# Editing a nanobody against a DUF4258 protein

Our target is a DUF4258 domain-containing protein from a Spirochaetia bacterium.

Target sequence: MHGYILSNHCKEMLVERNIKGNWVEETVTDPQKKENQEDDTVHYFKRISEYENRVLHVVVNSYKSPKIIVTAFFDRKAGRSL

Starting nanobody, numbered sequentially along the chain: QVQLQESGGGLVQAGSSLRLACAATGSTSGIDIMGWYRQAPGKQRGMVAIITRYGYPLYADSVKGRFTISRDNAKNTVYLQMNSLKPEDTATYYCHAFSPGDEDTGEGPATYWGQGTQVTVSS

The two are predicted to dock like this:
Amino acid sequence: MHGYILSNHCKEMLVERNIKGNWVEETVTDPQKKENQEDDTVHYFKRISEYENRVLHVVVNSYKSPKIIVTAFFDRKAGRSL
Amino acid sequence: QVQLQESGGGLVQAGSSLRLACAATGSTSGIDIMGWYRQAPGKQRGMVAIITRYGYPLYADSVKGRFTISRDNAKNTVYLQMNSLKPEDTATYYCHAFSPGDEDTGEGPATYWGQGTQVTVSS
């Protein structure tokens, strides 16, 4: 994925949380919502139709280039509003 | 809610070492990422180092090789060992935490900041 590296922590989270790697890629490259944060991160949100239309929340640290995908999780709060 | 309390700042000579600590209290079981940011006068707050609950660190290029971040999950405490300090390391150092939240309490994702601890490095 151009411009991004999947961190070792995020790889662990994908296993722990049963998140497919292509869901993370789609969320970062074609998000439904994107928020800049004051901690050098950008947060990406996308509903995942293959997984009950739940919202995947991906956190990317943009301090470095290439950017680092730090963690990912299904966000129940965002699911109520997205 | 999470509260973050920094300690270990001070005034030191260039070349010296300091060790910062940040203790997290409150709803700490979900904290995924902890770390340190710093802000010098007239500058934006910037990342120094972060560490995940699996122990994977990430460093700013300016501190790599001199600073070491570590985390004690049992104590909910993150440490920053700062060696070979330089005047350009002078800043207020802020503890940072990110939690994806807790389904049991209904808490959503949140970012937390400490009050800051001053580090001053004289030449």

Every structure and outcome here is computed, and none comes from an experiment.

## CDR2 and its neighbours

We begin with Tyr54Leu and Tyr56Ile, both in the binder's CDR2. Tyr54 rests on the target's Glu12 and Met13 and hydrogen-bonds to Glu16, while Tyr56 lies against Asn8 and His9 and bonds to Glu12. For this pair, the model expects binding to fall, so the starting design remains our template. Leu54 touches the target's His9 and Glu12, and Ile56 only Asn8. Neither can hydrogen-bond to a glutamate, which may explain the loss, though we cannot separate their effects.

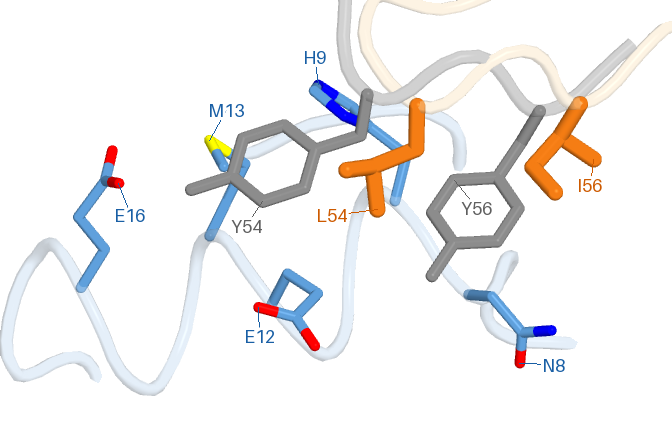
Tyr54Leu and Tyr56Ile near the target's His9, Glu12, Met13 and Glu16, with old side chains gray, new ones orange and target residues blue. Here and below, any dashes link polar atoms that lie close in one sampled model; the discussion ignores those that don't recur across predictions.

Further along CDR2 comes Leu58Met, where the leucine touches the target's Asn61, Lys64 and Ile68. Grafting it onto the template leaves the predicted grip about the same, and the template stands. Methionine keeps Asn61 and Ile68 and trades Lys64 for Tyr63, so a flexible hydrophobic chain seems a fair substitute.

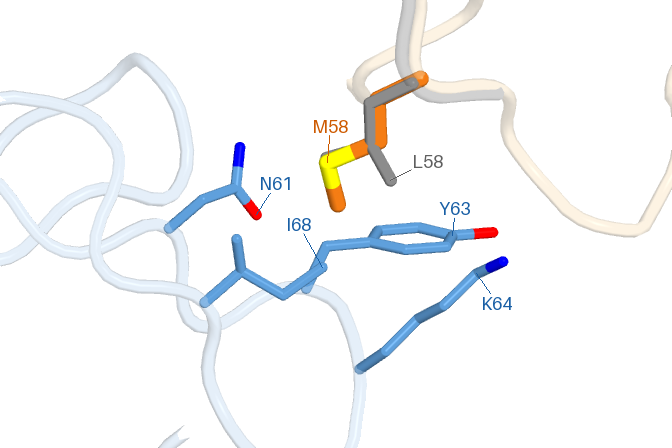
Leu58Met with the target's Asn61, Tyr63, Lys64 and Ile68.

## CDR3 and CDR1 on the target's strands

Now take Phe98Leu in CDR3, whose ring sits against the target's His43, Val59 and Phe73. This edit is expected to weaken binding greatly. Leucine retains only Val59. It is still hydrophobic, but apparently lacks the breadth to reach the target's two rings.

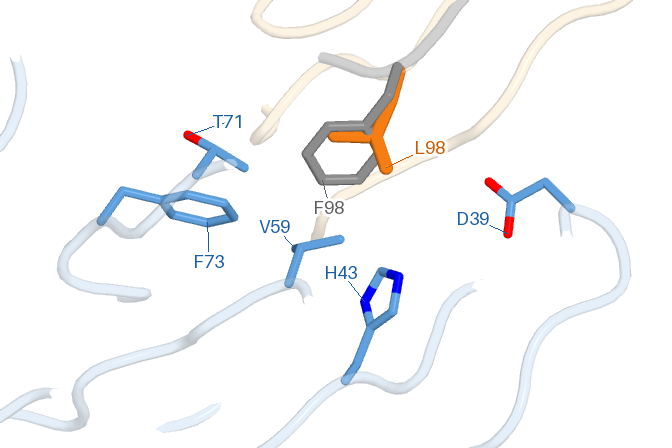
Phe98Leu with the target's His43, Val59 and Phe73.

Phe98Ser puts a small polar group in place of that same ring. Against the template, its predicted binding is far worse. The model cannot place this candidate with confidence, so we have no new contacts to read. Together with the leucine result, this suggests the patch needs a broad aromatic surface.

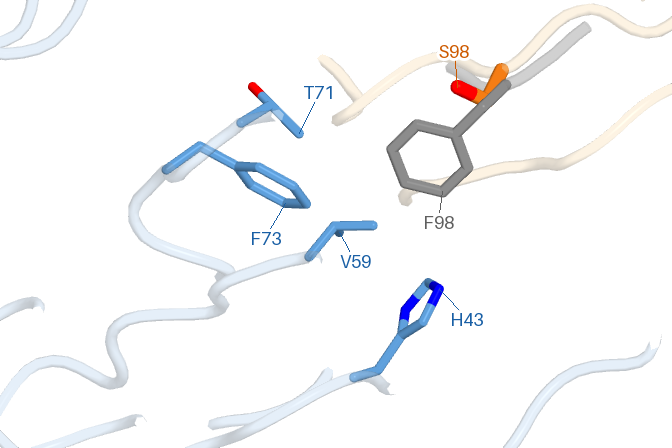
Phe98Ser with the target's His43, Val59, Thr71 and Phe73.

In CDR1, Asp32Thr replaces an aspartate that hydrogen-bonds to the target's Thr71. The model expects binding to fall sharply, and again finds no reliable arrangement. Threonine can hydrogen-bond too, so the carboxylate's charge or reach may be what matters.

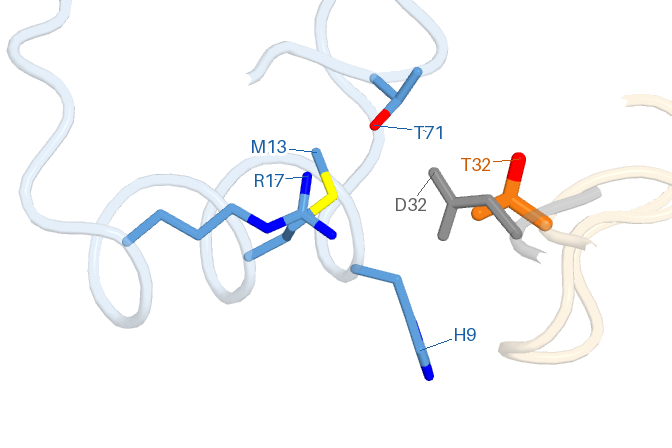
Asp32Thr with the target's Arg17 and Thr71.

## CDR2 between His9 and Ile68

Our next candidate combines Thr52Arg and Tyr56Phe. The binder's Thr52 touches and hydrogen-bonds to the target's His9, and Tyr56 contacts Asn8, His9 and Glu12. Grafting on both greatly loosens the predicted grip and leaves the pose uncertain. Arginine may be too long for the space, and phenylalanine lacks the hydroxyl that bonded to Glu12. Either could contribute.

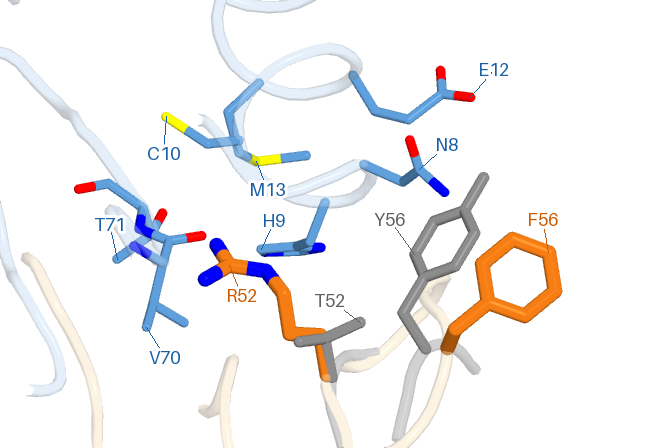
Thr52Arg and Tyr56Phe, laid onto the template's pose, near the target's Asn8, His9 and Glu12.

Leu58Tyr brings a ring to the CDR2 position facing the target's Asn61, Lys64 and Ile68. It is expected to weaken binding. Tyrosine keeps only Ile68, suggesting that a rigid ring fits this spot less well than leucine or methionine.

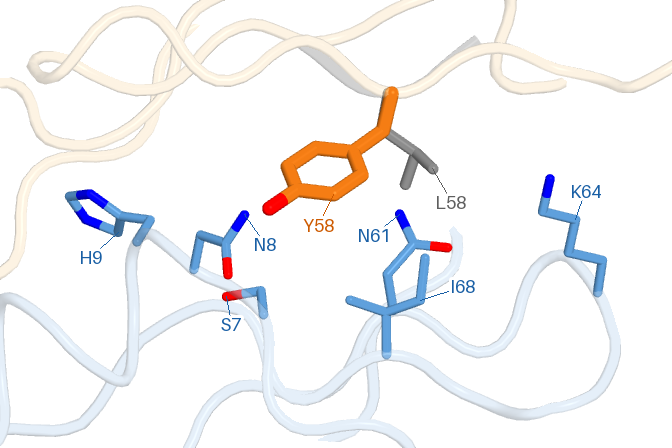
Leu58Tyr with the target's Asn61, Lys64 and Ile68.

Thr52Tyr changes the threonine beside the target's His9 on its own. Its computed binding is far worse than the template's, with no dependable pose. Both candidates with a large residue here fare badly, which points to limited room.

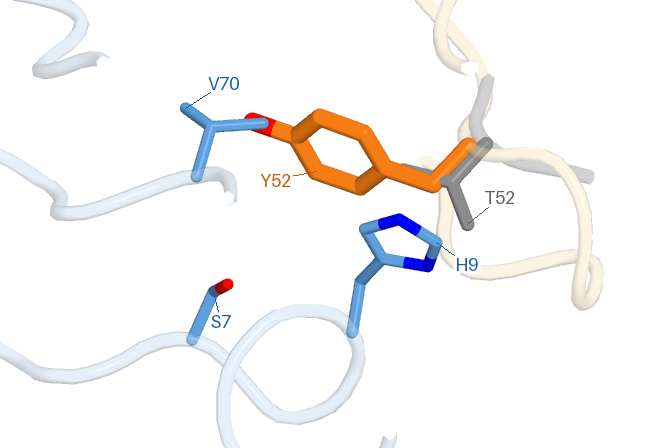
Thr52Tyr, laid onto the template's pose, near the target's Ser7, His9 and Val70.

Next we pair Tyr56Trp with Leu58Thr, replacing the tyrosine by the target's Asn8, His9 and Glu12 and the leucine by its Asn61, Lys64 and Ile68. The model expects binding to fall. Tryptophan spreads across the target's Ile5, Ser7, His9, Cys10 and Ile68 but makes no bond to Glu12, and Thr58 keeps only Ile68. The wider footprint apparently does not make up for what the pair gives away.

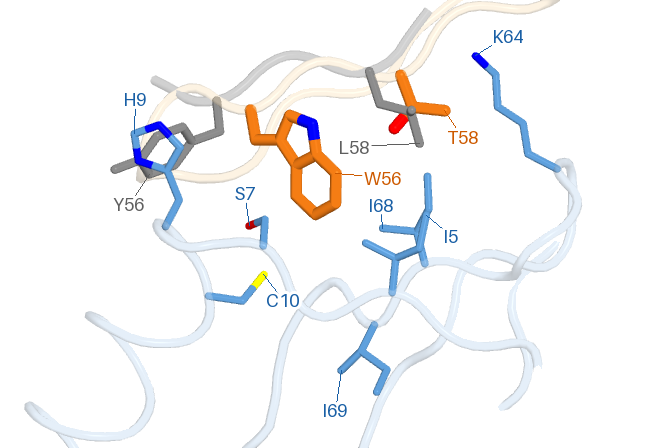
Tyr56Trp and Leu58Thr with the target's Ile5, Ser7, His9, Cys10 and Ile68.

Gly55Leu adds a side chain at a CDR2 position with no lasting contact to the target. Grafting it on improves the predicted grip, and this becomes the template. Leu55 makes no lasting contact either, but its neighbours shift: the binder's Ile50 meets the target's Asn61, Asp32 settles against Thr71, Tyr56 moves from Asn8 to Ser7, and Thr52 leaves His9. The benefit may be indirect, through the shape of the loop.

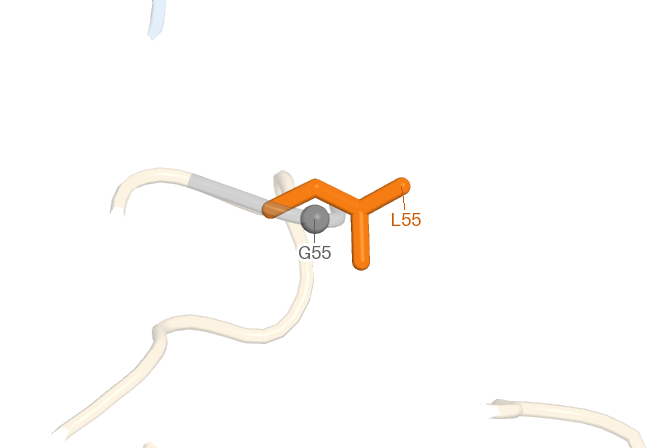
Gly55Leu, with no target residue close enough to be drawn.

## Across the CDR loops

Now consider Tyr54His in CDR2 with Gly108Leu in CDR3. In this template, Tyr54 rests on the target's Met13, and Gly108 only grazes Lys77. The pair is expected to weaken binding greatly. Yet His54 hydrogen-bonds to the target's His9, Glu12 and Glu16, and Leu108 leans on Lys77, so the new contacts do not explain the result. The packing gained with Leu55 disappears, perhaps a sign that the binder sits differently.

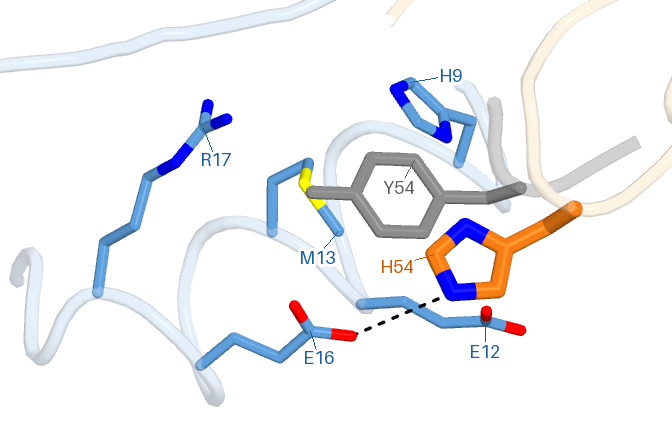
Tyr54His with the target's His9, Glu12, Met13 and Glu16.

The next candidate carries Leu58Ile and Pro100Lys. Leu58 currently touches the target's Asn61 and Ile68, and Pro100, in CDR3, touches Phe73. Its predicted binding is better, and both edits enter the template. Ile58 keeps the same partners, while Lys100 retains Phe73 and reaches the target's Arg17, despite their like charges. The binder's Thr52 also meets Val70, and Tyr56 meets Ile68. Better packing plausibly outweighs the repulsion, but neither edit can claim sole credit.

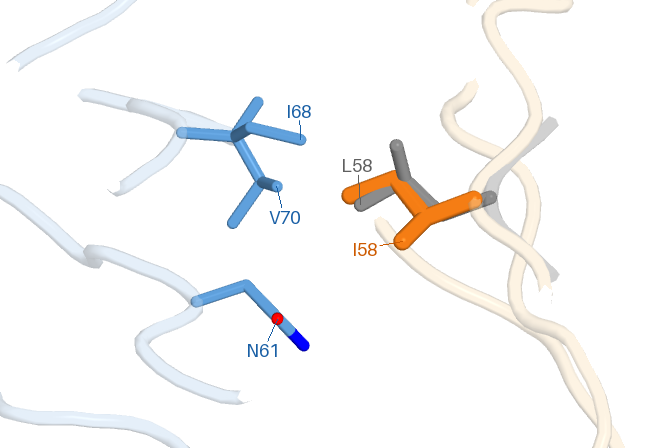
Leu58Ile with the target's Asn61, Ile68 and Val70.

Pro109Lys replaces a CDR3 proline nestled against the target's His57, Phe73, Asp75 and Lys77. The model expects binding to fall sharply. Lysine forms a salt bridge with Asp75 and keeps His57, but loses Phe73 and Lys77. An exposed charge pair seems poor compensation for a compact ring that probably also stiffens the loop.

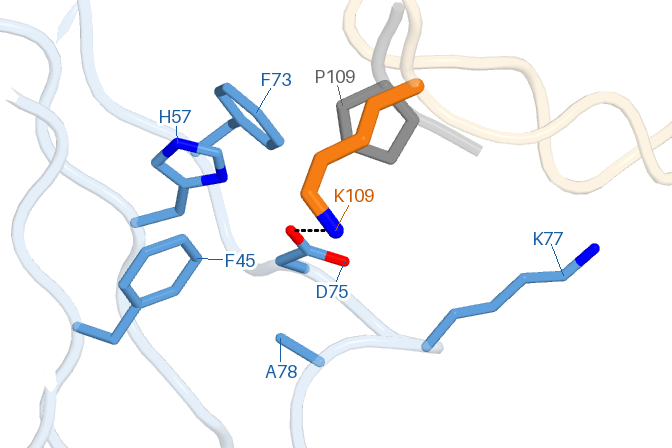
Pro109Lys with the target's His57, Phe73, Asp75 and Lys77.

Then come Ile33Arg and Tyr54Phe. Ile33, in CDR1, lies on the target's Val70, while Tyr54 now touches His9, Met13 and Glu16 and hydrogen-bonds to the last. Grafting on both greatly loosens the predicted grip, and no convincing pose emerges. A long charged chain against valine and a missing hydroxyl are both plausible causes.

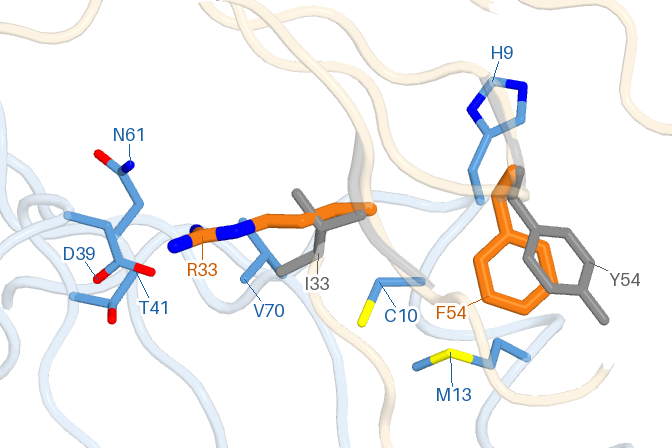
Ile33Arg and Tyr54Phe, laid onto the template's pose, near the target's His9, Met13 and Val70.

We turn to Pro57Thr and Gly106Asp. Pro57, in CDR2, has no stable target contact, and Gly106, in CDR3, hydrogen-bonds through its backbone to the target's Lys77. The pair is expected to improve binding, and both join the template. Thr57 stays clear of the target, while Asp106 forms a salt bridge with its Arg80. The like-charge encounter between the binder's Lys100 and the target's Arg17 also eases. An acid suits the basic helix around Arg80, although Thr57 could contribute through loop shape.

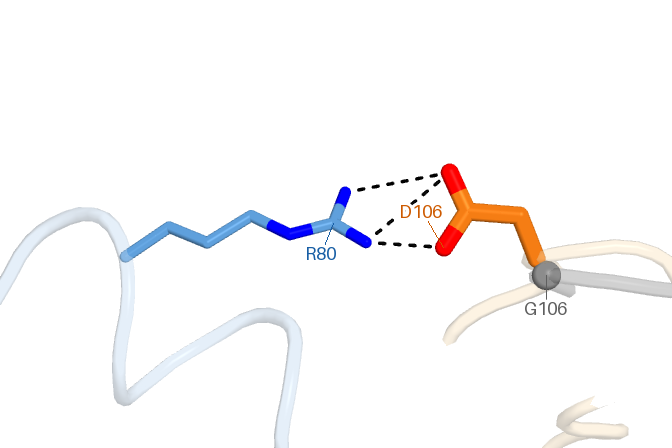
Gly106Asp with the target's Arg80.

## Around the target's Arg17

Lys100Ile replaces the CDR3 lysine lying against the target's Arg17 and Phe73. Compared with the template, its predicted binding is worse. Isoleucine keeps only Phe73, and the binder's Asp32 loses its packing on Thr71. Lysine's long chain seems useful for spanning both partners.

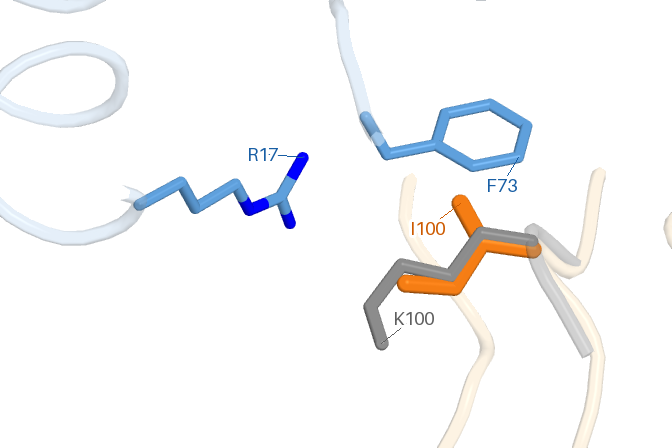
Lys100Ile with the target's Arg17 and Phe73.

Lys100Pro and Asp106Gly restore the starting residues where the binder now contacts the target's Arg17 and Phe73 and bridges to Arg80. The model expects binding to fall. Pro100 reaches only Phe73, and Gly106 merely brushes Lys77. The binder's Arg53 regains a salt bridge with the target's Glu16, evidently not enough. This supports the two CDR3 edits as a pair, without dividing the credit.

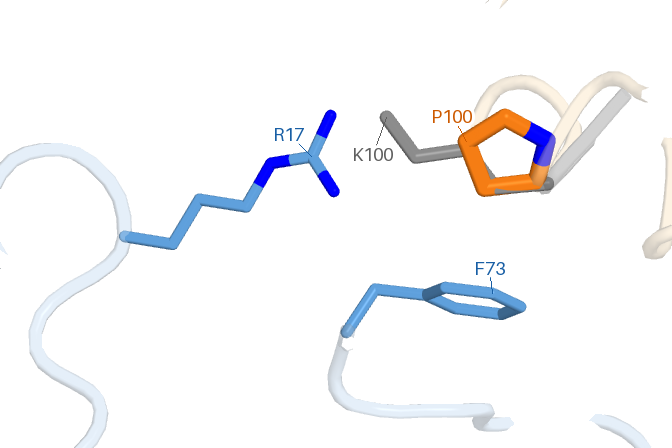
Lys100Pro with the target's Arg17 and Phe73.

Asp32Glu lengthens the CDR1 acid, which in this template forms a salt bridge with the target's Arg17 and both touches and hydrogen-bonds to Thr71. Grafting it on leaves the predicted grip essentially unchanged, so we keep aspartate. Glutamate preserves all these interactions. Set beside the threonine result, this suggests that the carboxylate matters more than the exact length.

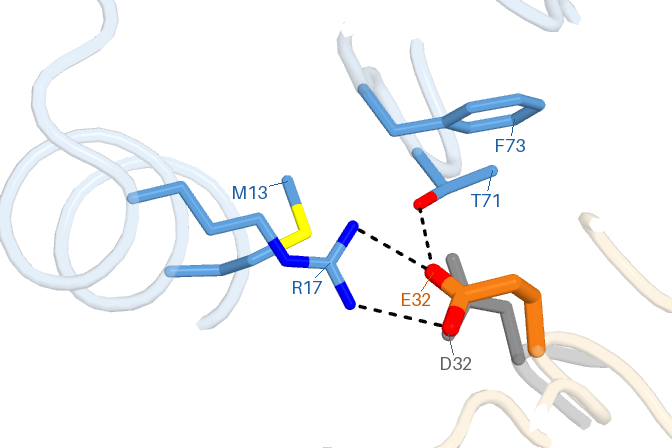
Asp32Glu with the target's Arg17 and Thr71.

## What this target wants

The best design carries Gly55Leu, Pro57Thr, Leu58Ile, Pro100Lys and Gly106Asp. It is predicted to bind far better than the start, with a confidently modelled interface.

Final sequence: QVQLQESGGGLVQAGSSLRLACAATGSTSGIDIMGWYRQAPGKQRGMVAIITRYLYTIYADSVKGRFTISRDNAKNTVYLQMNSLKPEDTATYYCHAFSKGDEDTDEGPATYWGQGTQVTVSS

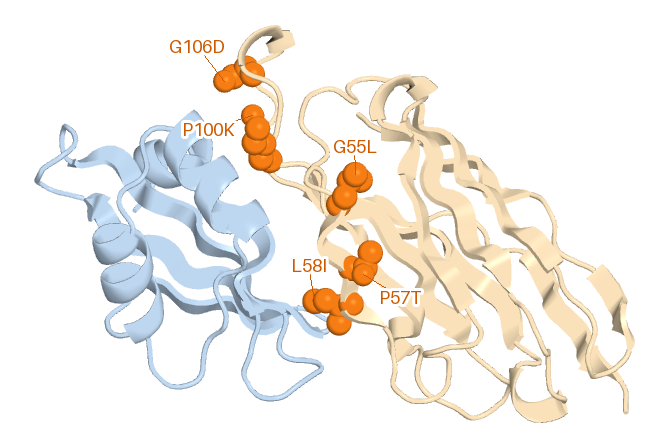
The final complex, with the target pale blue, the binder pale orange and side chains that differ from the start as orange spheres.

On the target's strands, the predictions favor close packing: an aromatic ring at binder position 98 against His43, Val59 and Phe73, proline at 109 against His57 and Phe73, and a medium aliphatic chain at 58 against Asn61 and Ile68. Around that surface, they favor an acid at 32 for the target's Arg17 and Thr71, a long chain such as lysine at 100, and probably an acid at 106 for Arg80. Leucine at 55 appears to help without a steady contact of its own.

The binder's Ile33, Tyr54 and Tyr56 look worth keeping, though they change only in paired edits. Its framework also meets the target's Asp39, Tyr63 and Lys64, through contacts these edits do not test.

The predictions argue against shrinking position 98, removing the acid at 32, placing bulk at 52, tyrosine at 58 or lysine at 109. At this interface, a new hydrogen bond or salt bridge seems a poor trade when existing packing is lost with it.